Mutating an antibody Fv against a SnoaL-like protein

The binder covers a largely helical surface near the N-terminus of a bacterial SnoaL-like domain-containing protein, along with neighbouring loops and strands. Small hydrophobic patches lie there among charged side chains.

Target: MDAAEIVTAYWKAARARDWAGFGELLADDVVYELPQTRERVRGREAYVRFNAEYPGDWDIEPIRITGDARHAASWMRFTVDGAEQTQVGFFELDDTGRIARIADFWPTPYEPPLGREHLVERY

Starting Fv: VH: QVQLVQSGAEVKKPGESVKVSCKASGYTSVFNRIHWVRQAPGQGLEWMGWISFNLGLTQYNEKFKGRVTITADKSTSTAYMELSSLRSEDTAVYYCARFVVLDDYWGQGTTVTVSS VL: DIQMTQSPSSLSASVGDRVTITCKASQNINNALAWYQQKPGKAPKLLISSWDPLQSGVPSRFSGSGSGTDFTLTISSLQPEDFATYFCQQTYGGKYTFGQGTKVEIK

Backbone model:
Amino acid sequence: MDAAEIVTAYWKAARARDWAGFGELLADDVVYELPQTRERVRGREAYVRFNAEYPGDWDIEPIRITGDARHAASWMRFTVDGAEQTQVGFFELDDTGRIARIADFWPTPYEPPLGREHLVERY
Amino acid sequence: QVQLVQSGAEVKKPGESVKVSCKASGYTSVFNRIHWVRQAPGQGLEWMGWISFNLGLTQYNEKFKGRVTITADKSTSTAYMELSSLRSEDTAVYYCARFVVLDDYWGQGTTVTVSS
Amino acid sequence: DIQMTQSPSSLSASVGDRVTITCKASQNINNALAWYQQKPGKAPKLLISSWDPLQSGVPSRFSGSGSGTDFTLTISSLQPEDFATYFCQQTYGGKYTFGQGTKVEIK
Repeated sequence: MDAAEIVTAYWKAARARDWAGFGELLADDVVYELPQTRERVRGREAYVRFNAEYPGDWDIEPIRITGDARHAASWMRFTVDGAEQTQVGFFELDDTGRIARIADFWPTPYEPPLGREHLVERY
Repeated sequence: QVQLVQSGAEVKKPGESVKVSCKASGYTSVFNRIHWVRQAPGQGLEWMGWISFNLGLTQYNEKFKGRVTITADKSTSTAYMELSSLRSEDTAVYYCARFVVLDDYWGQGTTVTVSS
Repeated sequence: DIQMTQSPSSLSASVGDRVTITCKASQNINNALAWYQQKPGKAPKLLISSWDPLQSGVPSRFSGSGSGTDFTLTISSLQPEDFATYFCQQTYGGKYTFGQGTKVEIK
């Protein structure tokens, strides 16, 4: 089973609020980082709690998950209280096949720079 | 490739216990929950619980809590389901199963017959 | 525990008919739902998972739909090999529940 399959199981467990199954996919010493805010969570129990305490009636769906034997990236559609956000994440497995490193990004939409309207179409 | 091989059929009397084994082979992932599901003759599927080999965690259907015990031996990759205080309505085929993200694996089933 | 109410319990249909089977969850399960097919004398087999948008290895006549608490399995044109019992399964919260099943029979 490659890292993309592990990360798919990870997101499936989160969506289902299966926190026991979510935790089983994590290394005991997992490190989760939010580079945009410079925040870090260390350890399986702390990271499970971080996710379990996230507020709102949220849902998450895969757009694309890809990876190899050790690394994966996810592109997810997140919704909460009617608002949609994009998630992009990077994952690394340890030697036991558990997730040991996560870098998590939540890009915010922005208006395109002026002056390139003739080169693009909006969608 | 994943295979689940269960112990053979059992005939029991009411009030007795039964213990069914499920040996997993071909396993190469951290996904190692073994589920137990039963099906009485002509009836639907009934989830009983699961055990995780990795963390030793269990979850049970509340209907069976207090009568079912699910255990595992990690060294032999074998899970066990024990059902106590058997009744005639416990007559069923008992399956072990793995539910992977896009796939499922089932044991061959173990018929347990409870009769006086 | 979450209850799954499946209907109908049985149905009779002809080859070529459109068949629908519904499941209702006792609460929102965030689309944590799958459909299983079981033929007589066999173990159940995964038919449709909410995590496989391409439905790999599943005939195109099978489709699943729904969200929240209400879910539907549709067989657009019933074939002779579709004789089976169908079950929905929810996995929300790490506990699993099957619907009671729908037996599909040929007229």

All structures are models, and the effects on binding are predicted from them rather than measured. Binder residues are marked HC (heavy chain) or LC (light chain) and numbered sequentially along each chain; unmarked residues are the target's. Each step is compared with the baseline, the best design so far.

Step 1. LC Asn30Tyr with LC Thr91Ser is predicted to improve binding, and becomes the baseline. In CDR-L1, the tyrosine gives up asparagine's hydrogen bonds to the Arg15 and Trp58 backbones, but lies against Arg17 and Asp59 and hydrogen-bonds to Asp57. LC residue 91 only grazes Ala16 either way, so the ring's reach is the likelier cause.

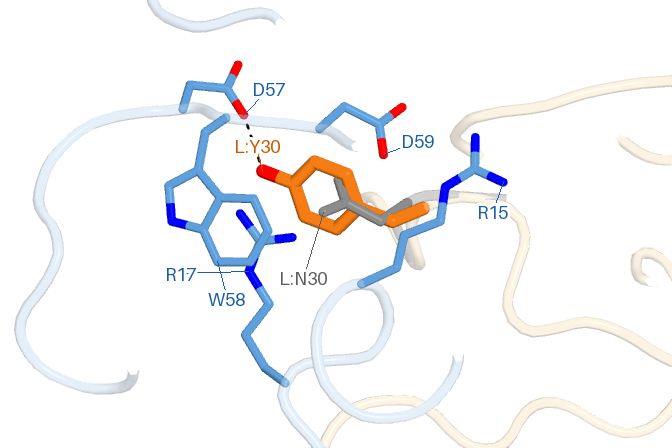
LC Asn30Tyr near Arg15, Arg17, Asp57, Trp58 and Asp59, with the old side chain gray, the new one orange and target residues blue. These views use one predicted model apiece and draw its polar contacts as dashes; the text goes by what most predictions agree on, which may be fewer bonds.

Step 2. HC Leu55Phe and LC Ala32Asn are predicted to be harmless, and the baseline stands. The CDR-H2 phenylalanine rests on Glu24 and Arg44, as leucine does. LC Asn32 fits against Arg15 and Ala16 and hydrogen-bonds to the Arg15 backbone, while a backbone hydrogen bond to Arg15 shifts from LC Tyr30 to LC Asn31.

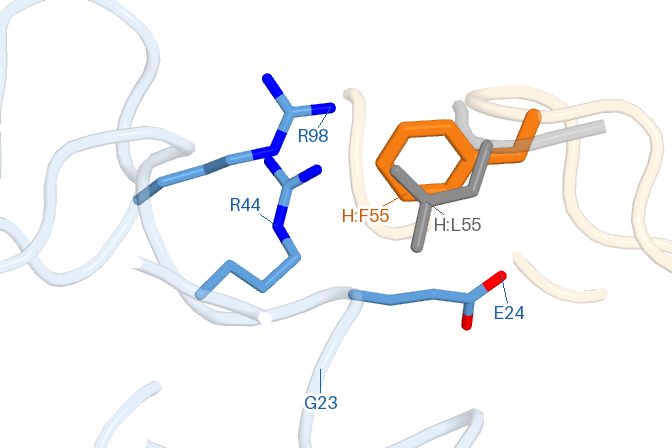
HC Leu55Phe with Gly23, Glu24, Arg44 and Arg98.

Step 3. HC Val100Thr plus LC Tyr92Arg leaves predicted binding about level, and neither is kept. The threonine gains only a brush with Lys12. In CDR-L3, arginine loses tyrosine's packing against Ala16 and Arg17, and HC Arg33 loses its salt bridge to Glu24. Those contacts seem dispensable here.

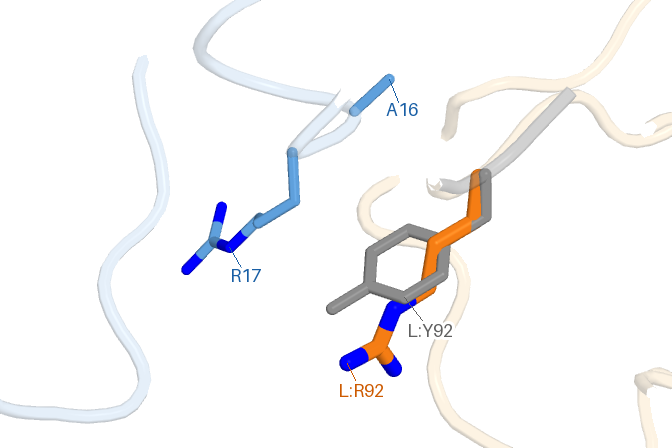
LC Tyr92Arg with Ala16 and Arg17.

Step 4. HC Asn54Asp, HC Leu55Lys and LC Ser49Glu are predicted to make little difference, and are dropped. The framework glutamate forms a salt bridge with Lys12, but the lysine trades leucine's packing for a position near the like-charged Arg44, and LC Tyr30 loses its bond to Arg15. HC residue 54 stays peripheral. Gains and losses may cancel.

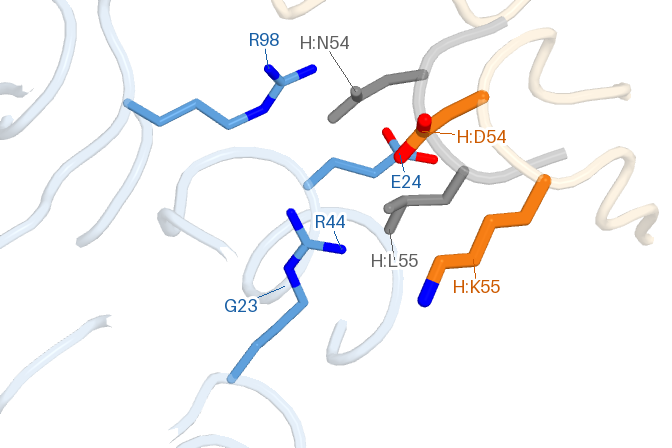
HC Leu55Lys and HC Asn54Asp with Gly23, Glu24, Arg44 and Arg98.

Step 5. With HC Asn54Ser and LC Tyr92Leu, the Fv is predicted to bind far worse, so the baseline holds. The asparagine lightly touches Arg98 and the tyrosine covers Ala16 and Arg17, but the mutant cannot be placed reliably, leaving no new contacts to explain the loss.

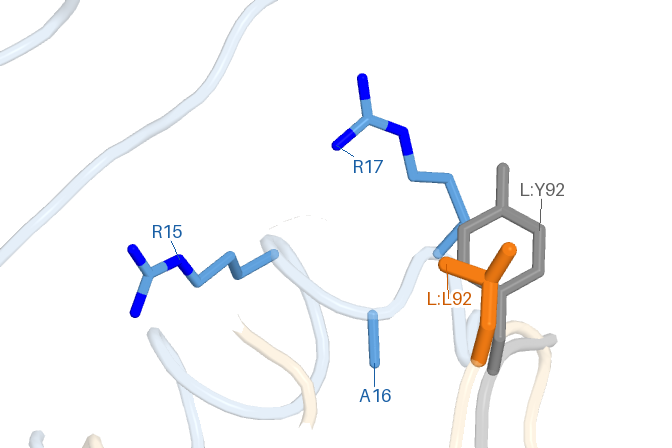
LC Tyr92Leu with Arg15, Ala16 and Arg17.

Step 6. HC Ser29Lys and LC Ala32Asn are predicted to be neutral and are set aside. The CDR-H1 lysine exchanges serine's contact with Met1 for a glancing one with Thr96. LC Asn32 repeats the arrangement of step 2, again without a net gain.

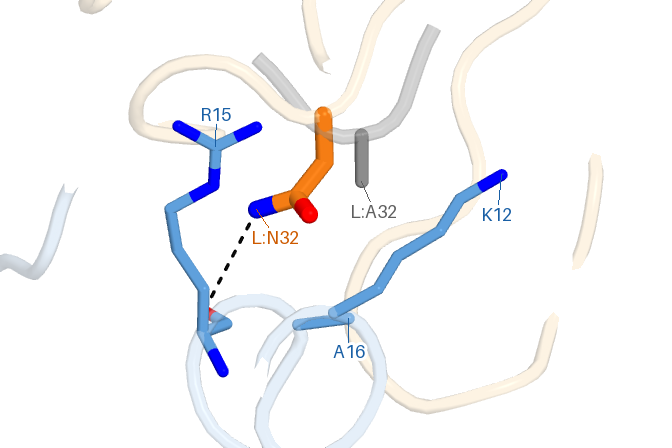
LC Ala32Asn with Lys12, Arg15 and Ala16.

Step 7. LC Asn28Tyr with LC Ser91Phe is predicted to impair binding severely, and is discarded. The original residues only skim Asp57 and Ala16, respectively. One of the rings may not fit, but without a dependable model of the complex this is a guess.

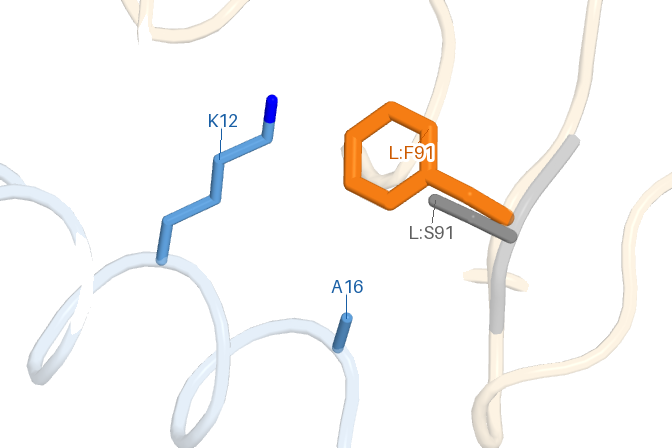
LC Ser91Phe with Lys12 and Ala16.

Step 8. HC Arg33Thr, LC Ser49Glu and LC Tyr92Gln are predicted to be very harmful, and none is retained. No trustworthy pose emerges. Threonine cannot replace the salt bridges from HC Arg33 to Asp18 and Glu24, making it the main suspect, since steps 3 and 4 tolerate losing the tyrosine and adding the glutamate.

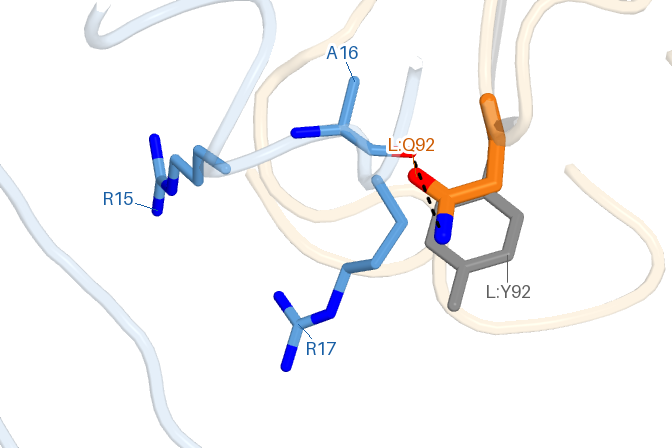
LC Tyr92Gln with Arg15, Ala16 and Arg17.

Step 9. LC Ala32Asn, LC Ser91His and LC Tyr92Leu are predicted to be helpful, giving a new baseline. The asparagine now hydrogen-bonds to the backbones of both Arg15 and Ala16, histidine reaches Lys12, and leucine retains contact with Ala16. LC Ser50 and LC Asn31 bond to Arg15 as LC Tyr30 lets go, and HC Val101 meets Lys12. Given steps 2 and 6, the asparagine seems to need suitable neighbours.

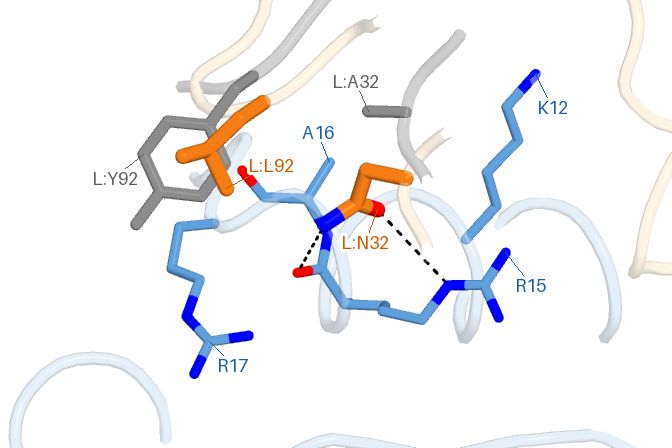
LC Ala32Asn and LC Tyr92Leu with Lys12, Arg15, Ala16 and Arg17.

Step 10. Adding HC Phe31Leu and HC Leu55Phe is predicted to improve binding, and both carry forward. In this baseline HC Phe31 lies over Gly21, Glu24 and Leu25; leucine instead settles among Met1, Ile6, Ala9 and Leu25, a hydrophobic patch that probably suits it. HC Phe55 makes no lasting contact, and HC Leu57 takes over against Glu24.

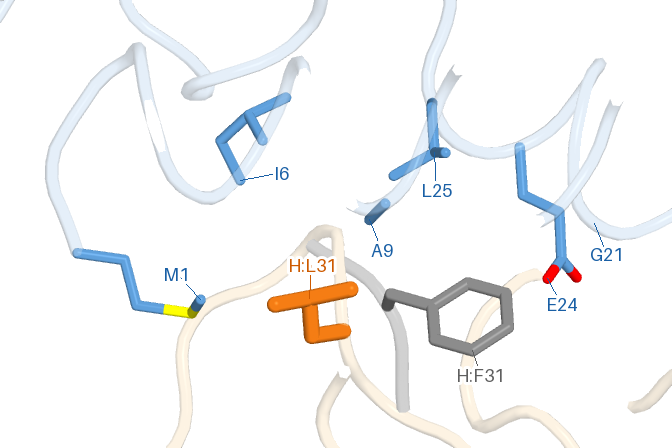
HC Phe31Leu with Met1, Ile6, Ala9, Gly21, Glu24 and Leu25.

Step 11. The Fv carrying LC Asn32Ala and LC His91Asp is predicted to bind much worse and is not kept. Alanine cannot make asparagine's hydrogen bonds to Arg15 and Ala16, and aspartate replaces histidine's packing against Lys12 with a salt bridge. The charge pair apparently cannot repay those losses, though either mutation could be responsible.

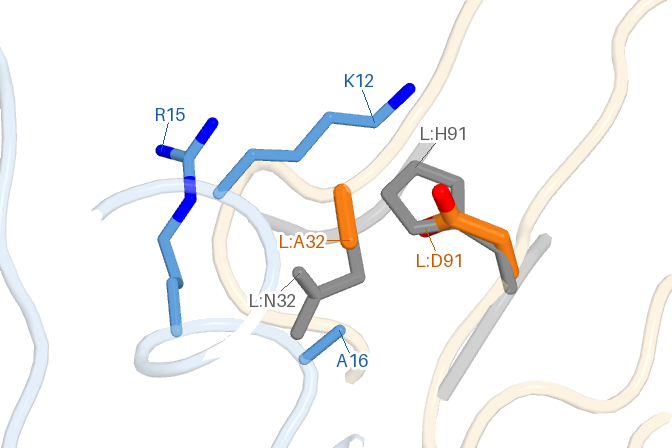
LC Asn32Ala and LC His91Asp with Lys12, Arg15 and Ala16.

Step 12. HC Arg33Gln, HC Asn54Thr, HC Leu57Phe and LC Asn31Asp are predicted to impair binding greatly, so the baseline remains. The original residues engage Asp18 and Glu24, Arg98, Glu24, and Arg15, respectively; the mutant's placement is uncertain. As in step 8, removing HC Arg33 is a plausible but unisolated cause.

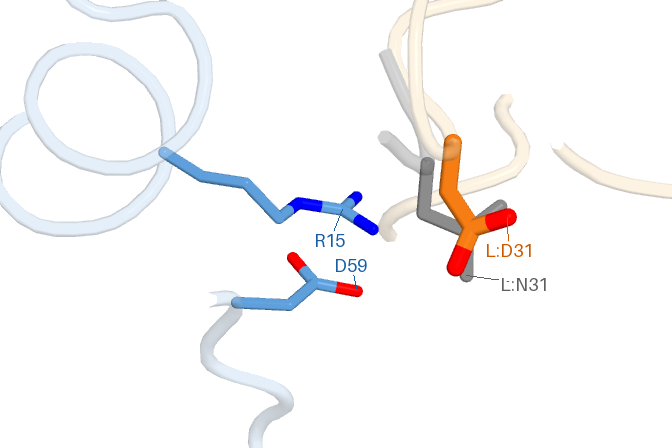
LC Asn31Asp with Arg15 and Asp59.

Step 13. HC Ser29Lys, HC Asn54Ser, HC Val100Leu and HC Leu102Phe are predicted to bind better together, and form the next baseline. In CDR-H3, phenylalanine adds packing against Glu5 and Thr8, while HC Leu100 only brushes Lys12. The lysine's backbone bonds to Arg98, serine preserves asparagine's bond there, and HC Phe55 meets Arg44. These gains seemingly outweigh the lost contacts of HC Arg33 and HC Leu57 with Glu24, and HC Val101 with Lys12. Both mutations from step 5 are now present, so context matters.

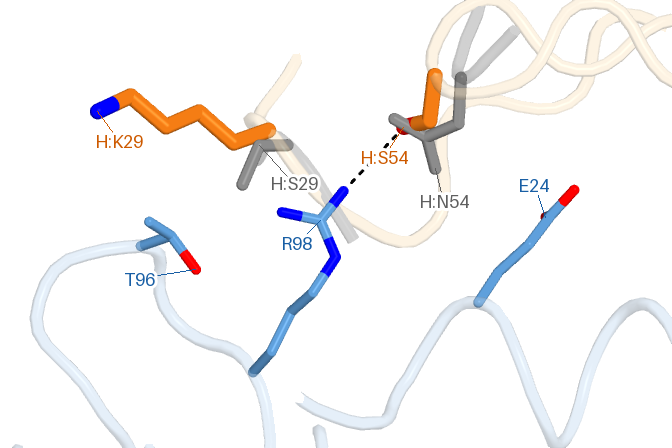
HC Ser29Lys and HC Asn54Ser with Glu24, Thr96 and Arg98.

Step 14. HC Thr28Arg with LC Leu92Phe is predicted to have little effect, and is left out. Arginine loosens threonine's contact with Met1, while phenylalanine extends from Ala16 to Arg17 and HC Leu31 picks up Glu5, perhaps an even trade.

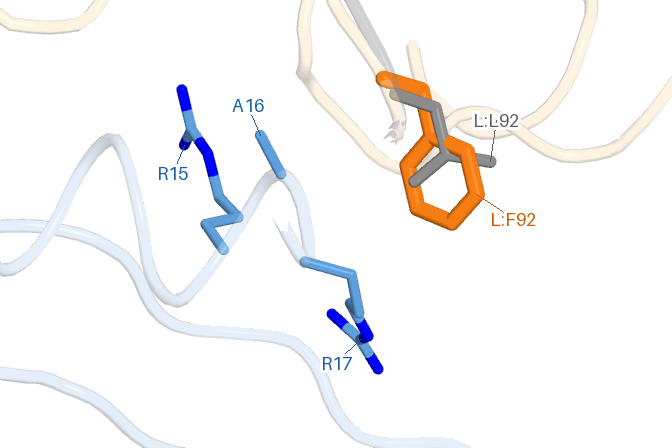
LC Leu92Phe with Arg15, Ala16 and Arg17.

The best design is that of step 13, which also carries the gains of steps 1, 9 and 10. It is confidently modelled and predicted to bind far better than the start.

Final Fv: VH: QVQLVQSGAEVKKPGESVKVSCKASGYTKVLNRIHWVRQAPGQGLEWMGWISFSFGLTQYNEKFKGRVTITADKSTSTAYMELSSLRSEDTAVYYCARFLVFDDYWGQGTTVTVSS VL: DIQMTQSPSSLSASVGDRVTITCKASQNIYNNLAWYQQKPGKAPKLLISSWDPLQSGVPSRFSGSGSGTDFTLTISSLQPEDFATYFCQQHLGGKYTFGQGTKVEIK

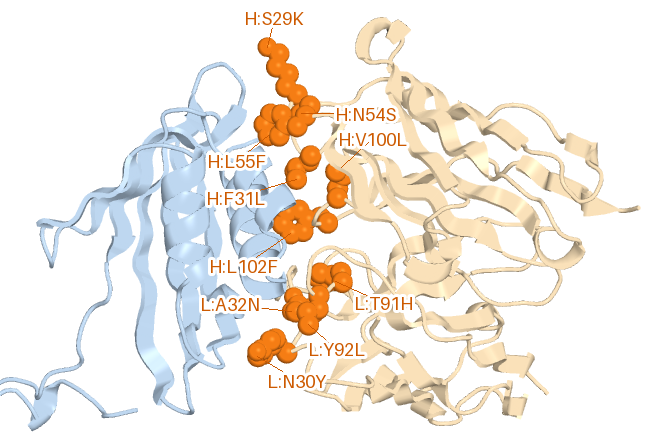
The final complex, with the target pale blue, the binder pale orange and side chains that differ from the start as orange spheres.

Although no mutation is tested alone, the predictions favor a close fit around Lys12, Arg15 and Ala16: a hydrogen-bonding amide at LC 32, histidine at LC 91, and LC Trp51, present throughout, spanning Trp11, Lys12, Arg15 and Pro62. Tyrosine at LC 30 extends this toward Asp57. They also favor hydrophobic side chains along the first helix, with leucine at HC 31, valine at HC 101 and phenylalanine at HC 102. A positive charge at HC 33 pairs with Asp18, and small polar residues at HC 52 and 54 bond to Glu24 and Arg98.

The predictions argue against removing HC Arg33, stripping out LC Asn32 and LC His91 together, or placing aromatic rings at both LC 28 and LC 91. Variants that add a salt bridge to Lys12 show no predicted gain.